Scientist: A lysine sits among the largely hydrophobic strands of this site on N-(5'-phosphoribosyl)anthranilate isomerase, with several arginines in the loops around it. The binder is a nanobody, numbered sequentially along the chain rather than by an antibody scheme.

The target is: MRQAGTVSNLNDSPGSYGSLFVKICGLKTERDVDTAVAAGADAVGFVFSASPRRIDATTAARLCRRVPEHVLTVGVFRDEPLRDVRSLATAVGIRAVQLHGPEDRGYYDDLAAGGWTLIRATAFGESVPRCGELGEDMLLLDAPVPGSGVAWDWSRKPRSHLMSHTKSSAGADSDAGSGSGSGSASGSGEKWLLAGGLTPDNVREAVAATRPWGVDVSSGVERSRGVKDPALITAFVEASRKTS

The starting nanobody is: EVQLVESGGGVVQPGRSLRLSCAASGFSLSDDDTHWVRQAPGKGLEWIGNIFDNGTKAYNPSLKSLVTISRDDSTNTLYLQMNSLRAEDTAIYYCARDLGGDYWGPYYLHYIDYWGKGTLVTVSS

Predicted structure:
């Protein structure tokens, strides 16, 4: 008799309006998880370390069971003992681990051997790491958004080799490179997420300026700190997917 | 207007304890996240820890066993307790407010909108 329909053969989520990966983070309730999934989010995030958005393992396990297989479930940690992260990730059933601390390569190697997708999170600074330097699958970069009133230019600040270079040194070979950006022009395909203060109103500008592989949002879809607004979640995913 | 005024710095012998204060005005400490950050001579800024608006705390792992952050909402004052002080703890200590970002603002100092003037701690025999 009947068949377990194979829904895992559906195209991965980047196919809606483009290839942009959209992650909604800091979720605490079934309503908000269901909204993110229905809106077409590619990933949903749950925070386990000290934060206004923290949830416990029992709640997260209940929420994870609602998430379809094609949506990545992400546990977010900062500076937790490796054993505790493994235990919690296993008990909850999350498929990815996002790390905000100073975890080293051995920490990442251990988690990778356990089969989790790994997201390394850091801020923009004087140097930005390359995706994969610690064995991570994705790099999440937290930076000020364009138009925030901060004198920060997405196209001119410490550039990662992950961003499109707008200068003539793009695509440079080994000897023609200028000093700026060091000529790393082959950044296509690196899985990096733009994060930090994104909202439905600013995400299109931010994506156009930085051309990330994906975007991440938390506070920008909240009606108050740590409390999501379903209409903002939907608006964010929609705005992220409009390429024109 | 927002102000953050640190006090309690000075010269202290190695191995001793010291408590720094940060008096806040123009906002309530229970409405925002606030941080302790230090800068040793010739070094960059080093985040020590923060207290979230809801009272939850996070610490720099390298300092976690040596420091405690607390807050008195009735006096609108942030505290940093430091124990077993070492010469490398010599620094200017700042309290700071951030706008309450998406993740851990402590690692992402670009969210900080107000800094105190700092208080100098010198650990020296």
């Amino acid at each position: 008799m009947r068949q377990a329909g194979t829904v895992s053969n559906l195209n991965d989520s980047p196919g809606s309006y483009g290839s942009l990966f959209v992650k909604i983070c800091g979720l605490k309730t079934e309503r908000d998880v269901d909204t993110a999934v229905a809106a077409g989010a590619d990933a949903v995030g749950f925070v386990f370390s000290a934060s206004p958005r923290r949830i416990d393992a029992t709640t997260a396990a209940r929420l994870c069971r609602r998430v379809p297989e094609h949506v990545l479930t992400v546990g977010v940690f900062r500076d937790e003992p490796l054993r505790d992260v493994r235990s919690l990730a296993t008990a909850v059933g999350i498929r990815a681990v996002q790390l905000h601390g100073p975890e080293d390569r051995g920490y990442y190697d251990d988690l990778a051997a356990g089969g989790w997708t790994l997201i390394r999170a850091t801020a923009f600074g004087e140097s930005v790491p390359r995706c994969g330097e610690l064995g991570e699958d994705m790099l999440l970069l937290d930076a000020p958004v364009p138009g925030s009133g901060v004198a920060w230019d997405w196209s001119r600040k410490p550039r990662s080799h992950l961003m499109s270079h707008t200068k003539s040194s793009a695509g440079a070979d080994s000897d023609a490179g200028s000093g700026s950006g060091s000529g790393s022009a082959s950044g296509s395909g690196e899985k990096w997420l733009l994060a930090g203060g994104l909202t439905p109103d600013n995400v299109r500008e931010a994506v156009a300026a930085t051309r990330p592989w994906g975007v991440d949002v938390s506070s920008g879809v909240e009606r108050s700190r740590g409390v999501k607004d379903p209409a903002l979640i939907t608006a964010f995913v929609e705005a992220s997917r409009k390429t024109s | 207007e927002v102000q953050l005024v640190e006090s309690g710095g000075g010269v202290v012998q190695p191995g001793r304890s010291l408590r720094l204060s940060c008096a806040a005005s123009g906002f309530s400490l229970s409405d925002d996240d606030t941080h302790w950050v230090r800068q040793a001579p010739g070094k960059g800024l080093e985040w020590i820890g923060n207290i979230f608006d809801n009272g939850t705390k996070a610490y720099n792992p390298s300092l976690k066993s040596l420091v405690t952050i607390s807050r008195d909402d009735s006096t609108n004052t942030l505290y940093l307790q430091m124990n077993s002080l070492r010469a490398e703890d010599t620094a200017i200590y700042y309290c700071a407010r951030d706008l309450g970002g998406d993740y851990w603002g402590p690692y992402y100092l670009h969210y900080i909108d107000y800094w105190g003037k700092g208080t100098l701690v010198t650990v020296s025999s």

Colleague: The structures and outcomes here all come from computer predictions of the complex, and none is a laboratory measurement.

Scientist: With the starting nanobody as the working design, what does Phe52Tyr do? In CDR2, Phe52 rests against the target's Ala50, Ser51 and Pro52.

Colleague: Predicted binding is weaker. The tyrosine still lies against Ser51 and Pro52, and it hydrogen-bonds to the backbone of Ala50. That bond may not repay the cost of taking a hydroxyl out of water.

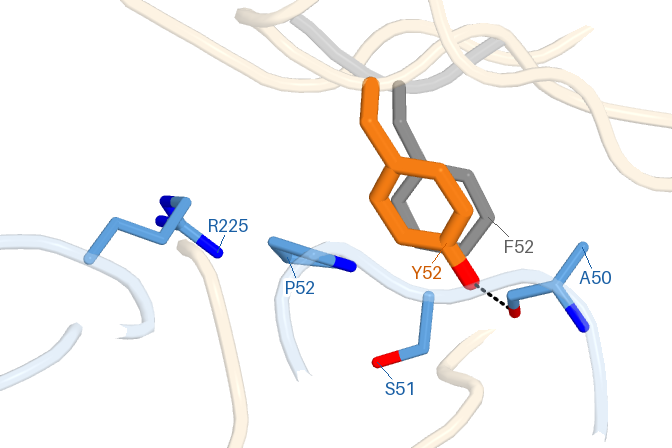
Phe52Tyr, with the old side chain in gray, the new one in orange, and target residues Ala50, Ser51, Pro52 and Arg225 in blue. Each close-up shows one of several predicted models, with close polar atoms joined by dashes; only those that persist from model to model count as bonds in the text.

Scientist: And Phe52Leu, facing the same target loop?

Colleague: This mutant is predicted to bind worse. Its placement on the target is uncertain, so its contacts are unknown. Leucine is hydrophobic too, but perhaps cannot cover the loop as a flat ring does.

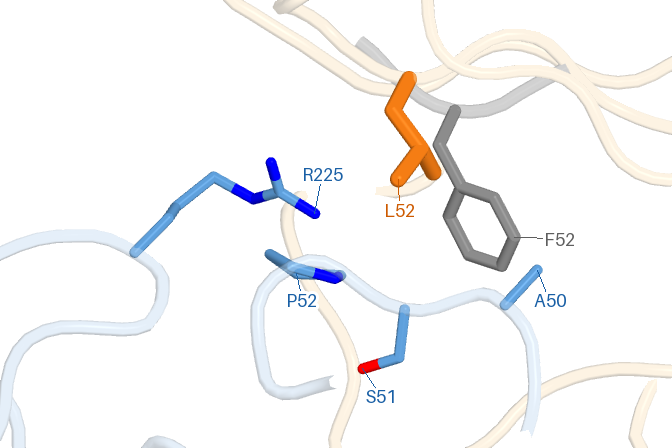
Phe52Leu beside the target's Ala50, Ser51, Pro52 and Arg225.

Scientist: What about Phe52Tyr together with Leu99Arg? Leu99, in CDR3, has no consistent contact with the target.

Colleague: The pair is expected to make a weaker binder. Tyr52 now only grazes the target's Arg78, and Arg99 finds no lasting partner. In the binder's framework, Trp47 loses target Arg78 and Pro61 loses target Asp79. Adding the arginine does not appear to rescue the tyrosine.

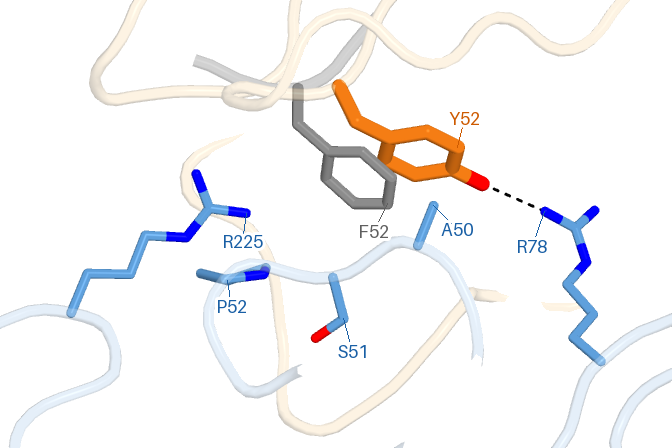
Phe52Tyr with target residues Ala50, Ser51, Pro52, Arg78 and Arg225.

Scientist: Neither Asp32 in CDR1 nor Gly105 in CDR3 touches the target steadily. How do Asp32Tyr and Gly105Phe fare together?

Colleague: Predicted binding is about the same, so neither is kept. The new rings make no stable contact. The binder's Tyr103 gains a hydrogen bond to target Gln98, while the framework contacts with target Arg78 and Asp79 disappear, and these shifts may offset each other.

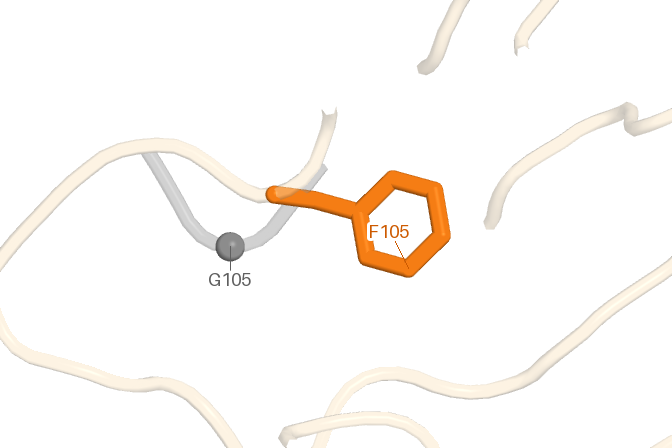
Gly105Phe, with no target residue near enough to draw.

Scientist: Suppose Phe52Tyr comes with Ala58Ser, at a CDR2 position that just brushes the target's Arg78.

Colleague: That mutant is predicted to bind far more weakly, and it has no reliable pose. The drop is larger than with Phe52Tyr alone, which suggests that the more polar serine adds a cost, at least in this combination.

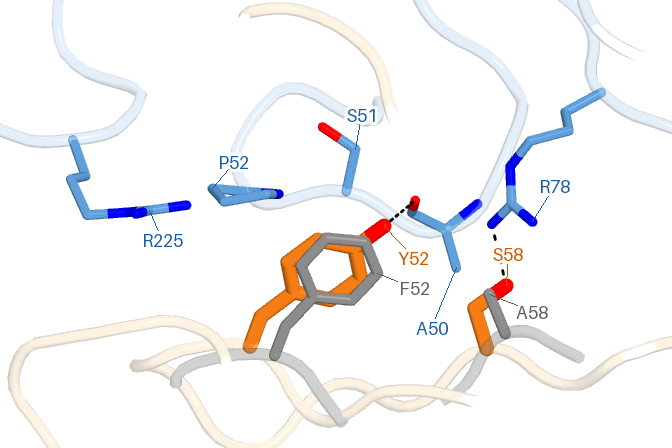
Phe52Tyr and Ala58Ser with the target's Ala50, Ser51, Pro52, Arg78 and Arg225.

Scientist: Asp33 in CDR1 forms a salt bridge with the target's Arg225. What happens with Asp33Asn?

Colleague: It is predicted to bind worse. Asn33 hardly reaches Arg225. Over in CDR3, Tyr103 stops packing against target Asp216, and Trp104 loses target Val76 and His100. Asparagine has nearly the shape of aspartate, so the negative charge is probably what matters.

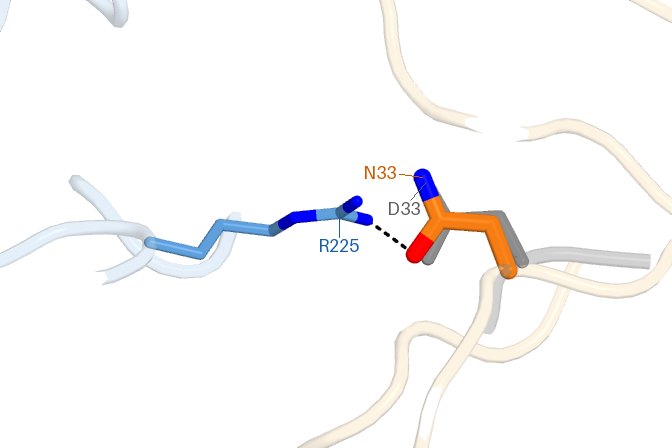
Asp33Asn next to the target's Arg225.

Scientist: The binder's Tyr103 hydrogen-bonds to that strand lysine, Lys23, and to target Asp216, while nestling against Cys25, Val76, His100 and Asp216. How about Tyr103Phe?

Colleague: Predicted binding is essentially unchanged, and the tyrosine stays. Phe103 sits against the target's His100, Leu140, Asp142 and Ala195, while its neighbor Trp104 loses target Val47, Ser49 and Val76. The ring's new packing may make up for the missing hydrogen bonds.

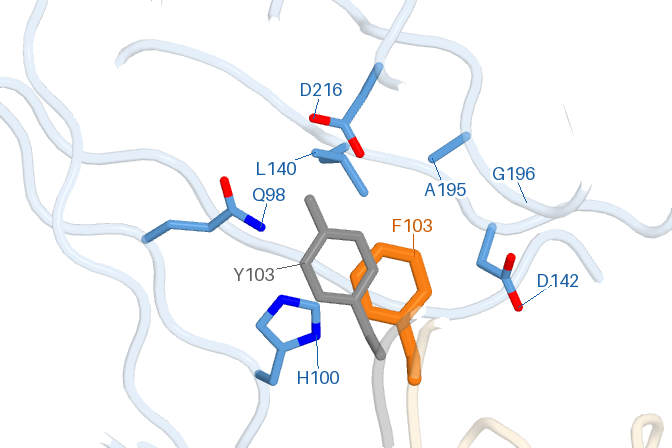
Tyr103Phe among target residues including His100, Leu140, Asp142, Ala195 and Asp216.

Scientist: Further along CDR3, Tyr108 hydrogen-bonds to the target's His100 and leans on Thr122, Ala123 and Asp142. What does Tyr108His give?

Colleague: A weaker binder is expected. His108 holds no steady contact with the target, possibly because its smaller, more polar ring cannot span the patch that tyrosine covers.

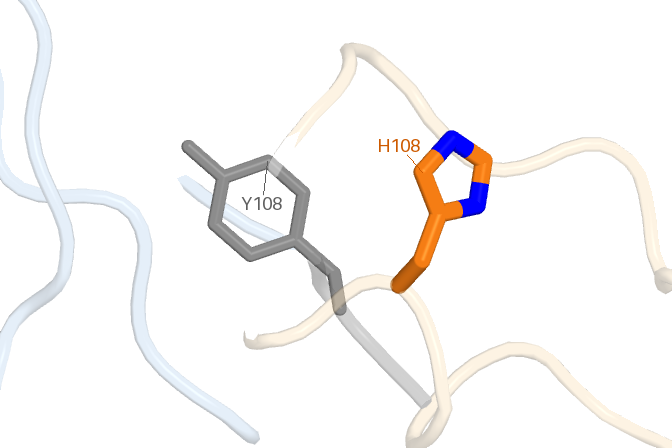
Tyr108His, with the old binder laid onto the new pose and no target residue close enough to draw.

Scientist: And Asp33Asn, at the salt bridge, combined with Tyr111Gly? In CDR3, Tyr111 lies against the target's Asp142.

Colleague: Predicted binding is much weaker, with no dependable placement. This is a larger loss than Asp33Asn causes alone. Glycine removes a whole ring and frees the backbone, so it may unsettle CDR3.

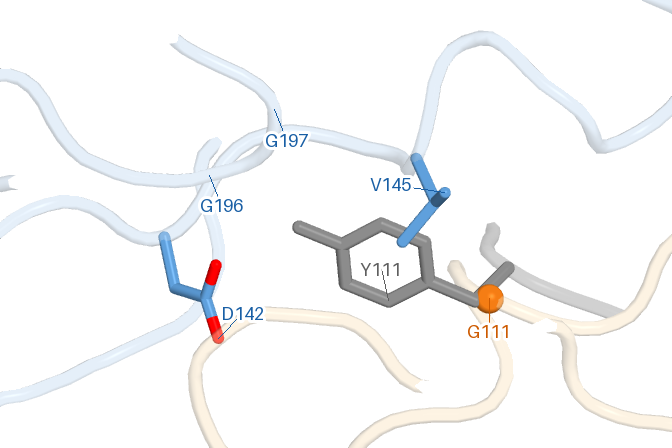
Tyr111Gly near the target's Asp142, Val145, Gly196 and Gly197.

Scientist: Asp102 in CDR3 sits close to a like charge, the target's Asp216. It also touches target Ser218, hydrogen-bonds to the side chain and backbone of Ser219, and bonds to Arg53 through its own backbone. What about Asp102Ser?

Colleague: The mutant is predicted to bind far worse, and its pose is too uncertain to read. Serine is shorter and neutral, so it probably cannot reproduce the carboxylate's bonds to Ser219. Those seem to outweigh any repulsion from Asp216.

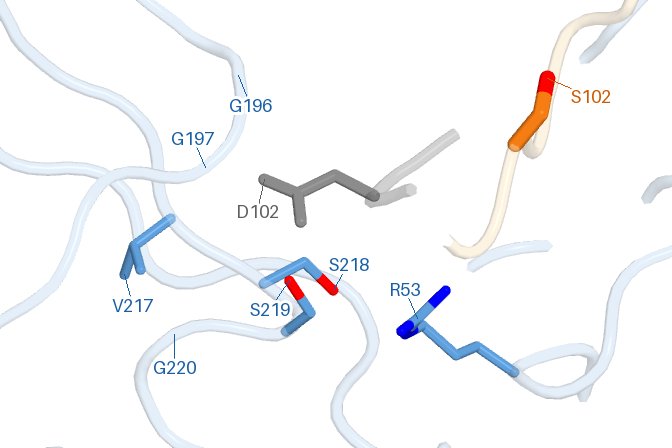
Asp102Ser laid onto the earlier design's pose, with target residues including Arg53, Ser218, Ser219 and Gly220.

Scientist: Next door, the backbone of the binder's Gly101 also hydrogen-bonds to target Arg53. What if Gly101Gln accompanies Asp102Met?

Colleague: This is expected to be a much weaker binder, with no trustworthy pose. Methionine cannot replace the carboxylate's hydrogen bonds, and glutamine may crowd the loop, but their effects cannot be separated.

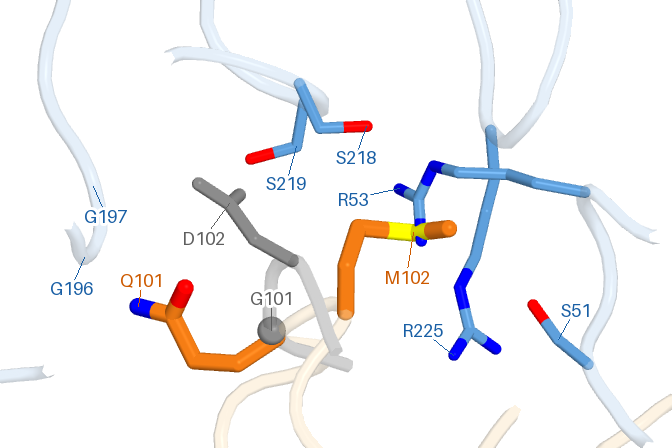
Gly101Gln and Asp102Met laid onto the earlier design's pose, with target residues including Arg53, Ser218, Ser219 and Arg225.

Scientist: Take Gly100Trp with Trp104Asp, both in CDR3. Gly100 skims the target's Arg225. Trp104 contacts target Val47, Ser49, Ser51, Val76, Phe77, Arg78 and His100, and hydrogen-bonds to the backbone of Ala50.

Colleague: Predicted binding is far weaker, and no clear arrangement emerges. A small charged residue probably suits that partly hydrophobic pocket poorly, though the added bulk at position 100 could also be responsible. The working design is still the starting nanobody.

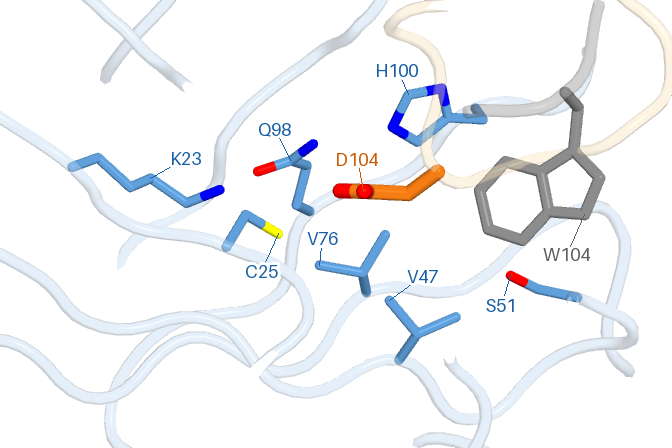
Trp104Asp laid onto the earlier design's pose, with target residues including Val47, Ser51, Val76 and His100.

Scientist: Thr56 in CDR2 rests on the target's Ala50. How does Thr56Asp do alongside Leu99Arg, at the CDR3 position without a steady partner?

Colleague: This mutant is predicted to bind far more tightly, and both mutations enter the working design. Asp56 keeps the Ala50 contact, hydrogen-bonds to the backbone of target Ser51 and forms a salt bridge with target Arg54. The binder's Asn54 also bonds to the Ser51 backbone, although Trp104 loses its bond to Ala50 and its contacts with Val76 and His100.

Pairing an acid with Arg54 is a plausible explanation, since Arg99 still makes no lasting contact. Neither mutation appears alone, however, so an indirect contribution from Arg99 remains possible.

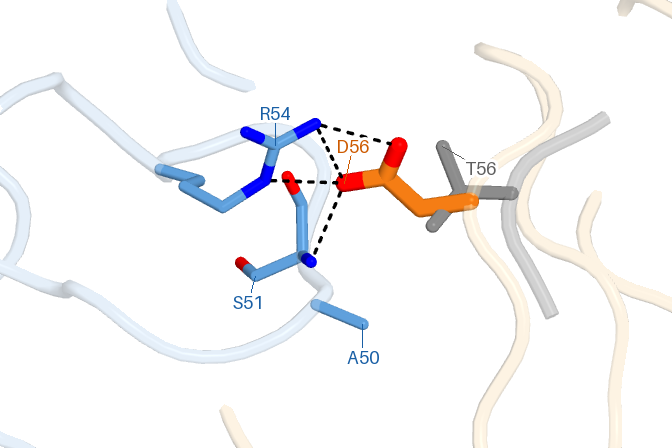
Thr56Asp with the target's Ala50, Ser51 and Arg54.

Scientist: In this working design, Gly105 lightly touches the target's Arg78. What does Gly105Phe do by itself?

Colleague: Predicted binding is stronger, and the mutation is kept. Phe105 has no consistent target contact of its own. The binder's Tyr103 gains contact with target Val76 and a hydrogen bond to Gln98, and Trp104 recovers its bond to the Ala50 backbone. Meanwhile, the binder's Tyr111 loses its packing and hydrogen bond with target Asp142.

Replacing a flexible glycine may help seat the neighboring aromatic residues. The same mutation brings no net gain with Asp32Tyr in the starting nanobody, so its benefit seems to depend on context.

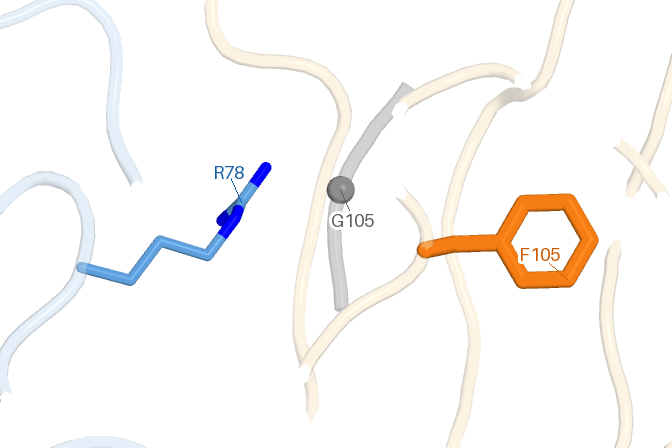
Gly105Phe near the target's Arg78.

Scientist: Which design comes out best overall?

Colleague: The one carrying Thr56Asp, Leu99Arg and Gly105Phe. It is predicted to bind far better than the starting nanobody, and its interface is modelled with confidence.

Its sequence is: EVQLVESGGGVVQPGRSLRLSCAASGFSLSDDDTHWVRQAPGKGLEWIGNIFDNGDKAYNPSLKSLVTISRDDSTNTLYLQMNSLRAEDTAIYYCARDRGGDYWFPYYLHYIDYWGKGTLVTVSS

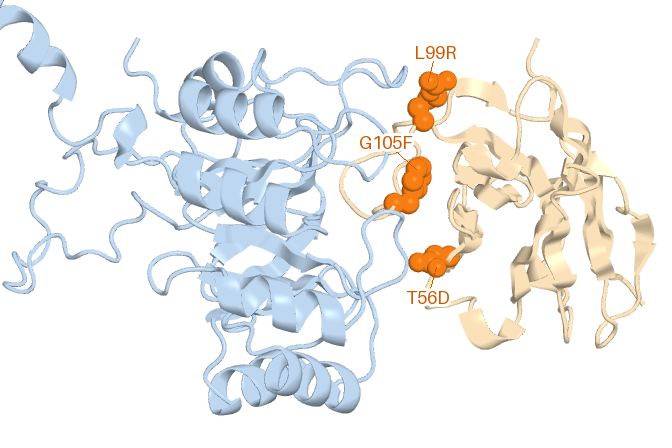
The whole final complex, with the target in pale blue, the binder in pale orange and the side chains that differ from the start as orange spheres.

Scientist: So what does this target want from a binder?

Colleague: The predictions favor acidic side chains facing its loops: Asp33 for target Arg225, Asp56 for target Arg54, and Asp102 for target Ser219. They also favor aromatic packing, with Phe52 on the target loop from Ala50 to Pro52, and Tyr103, Trp104 and Tyr108 reaching the strands. Position 103 accepts phenylalanine as well, and a phenylalanine at 105 can help, apparently indirectly. The case for Asp56 and Trp104 rests on contacts and paired mutations, so it is less direct.

The predictions argue against neutralizing Asp33 or Asp102, putting tyrosine or leucine at 52, or shrinking Tyr108 to histidine. The paired mutants also suggest caution with serine at 58, glycine at 111, a charge at 104 and bulky replacements for Gly100 or Gly101.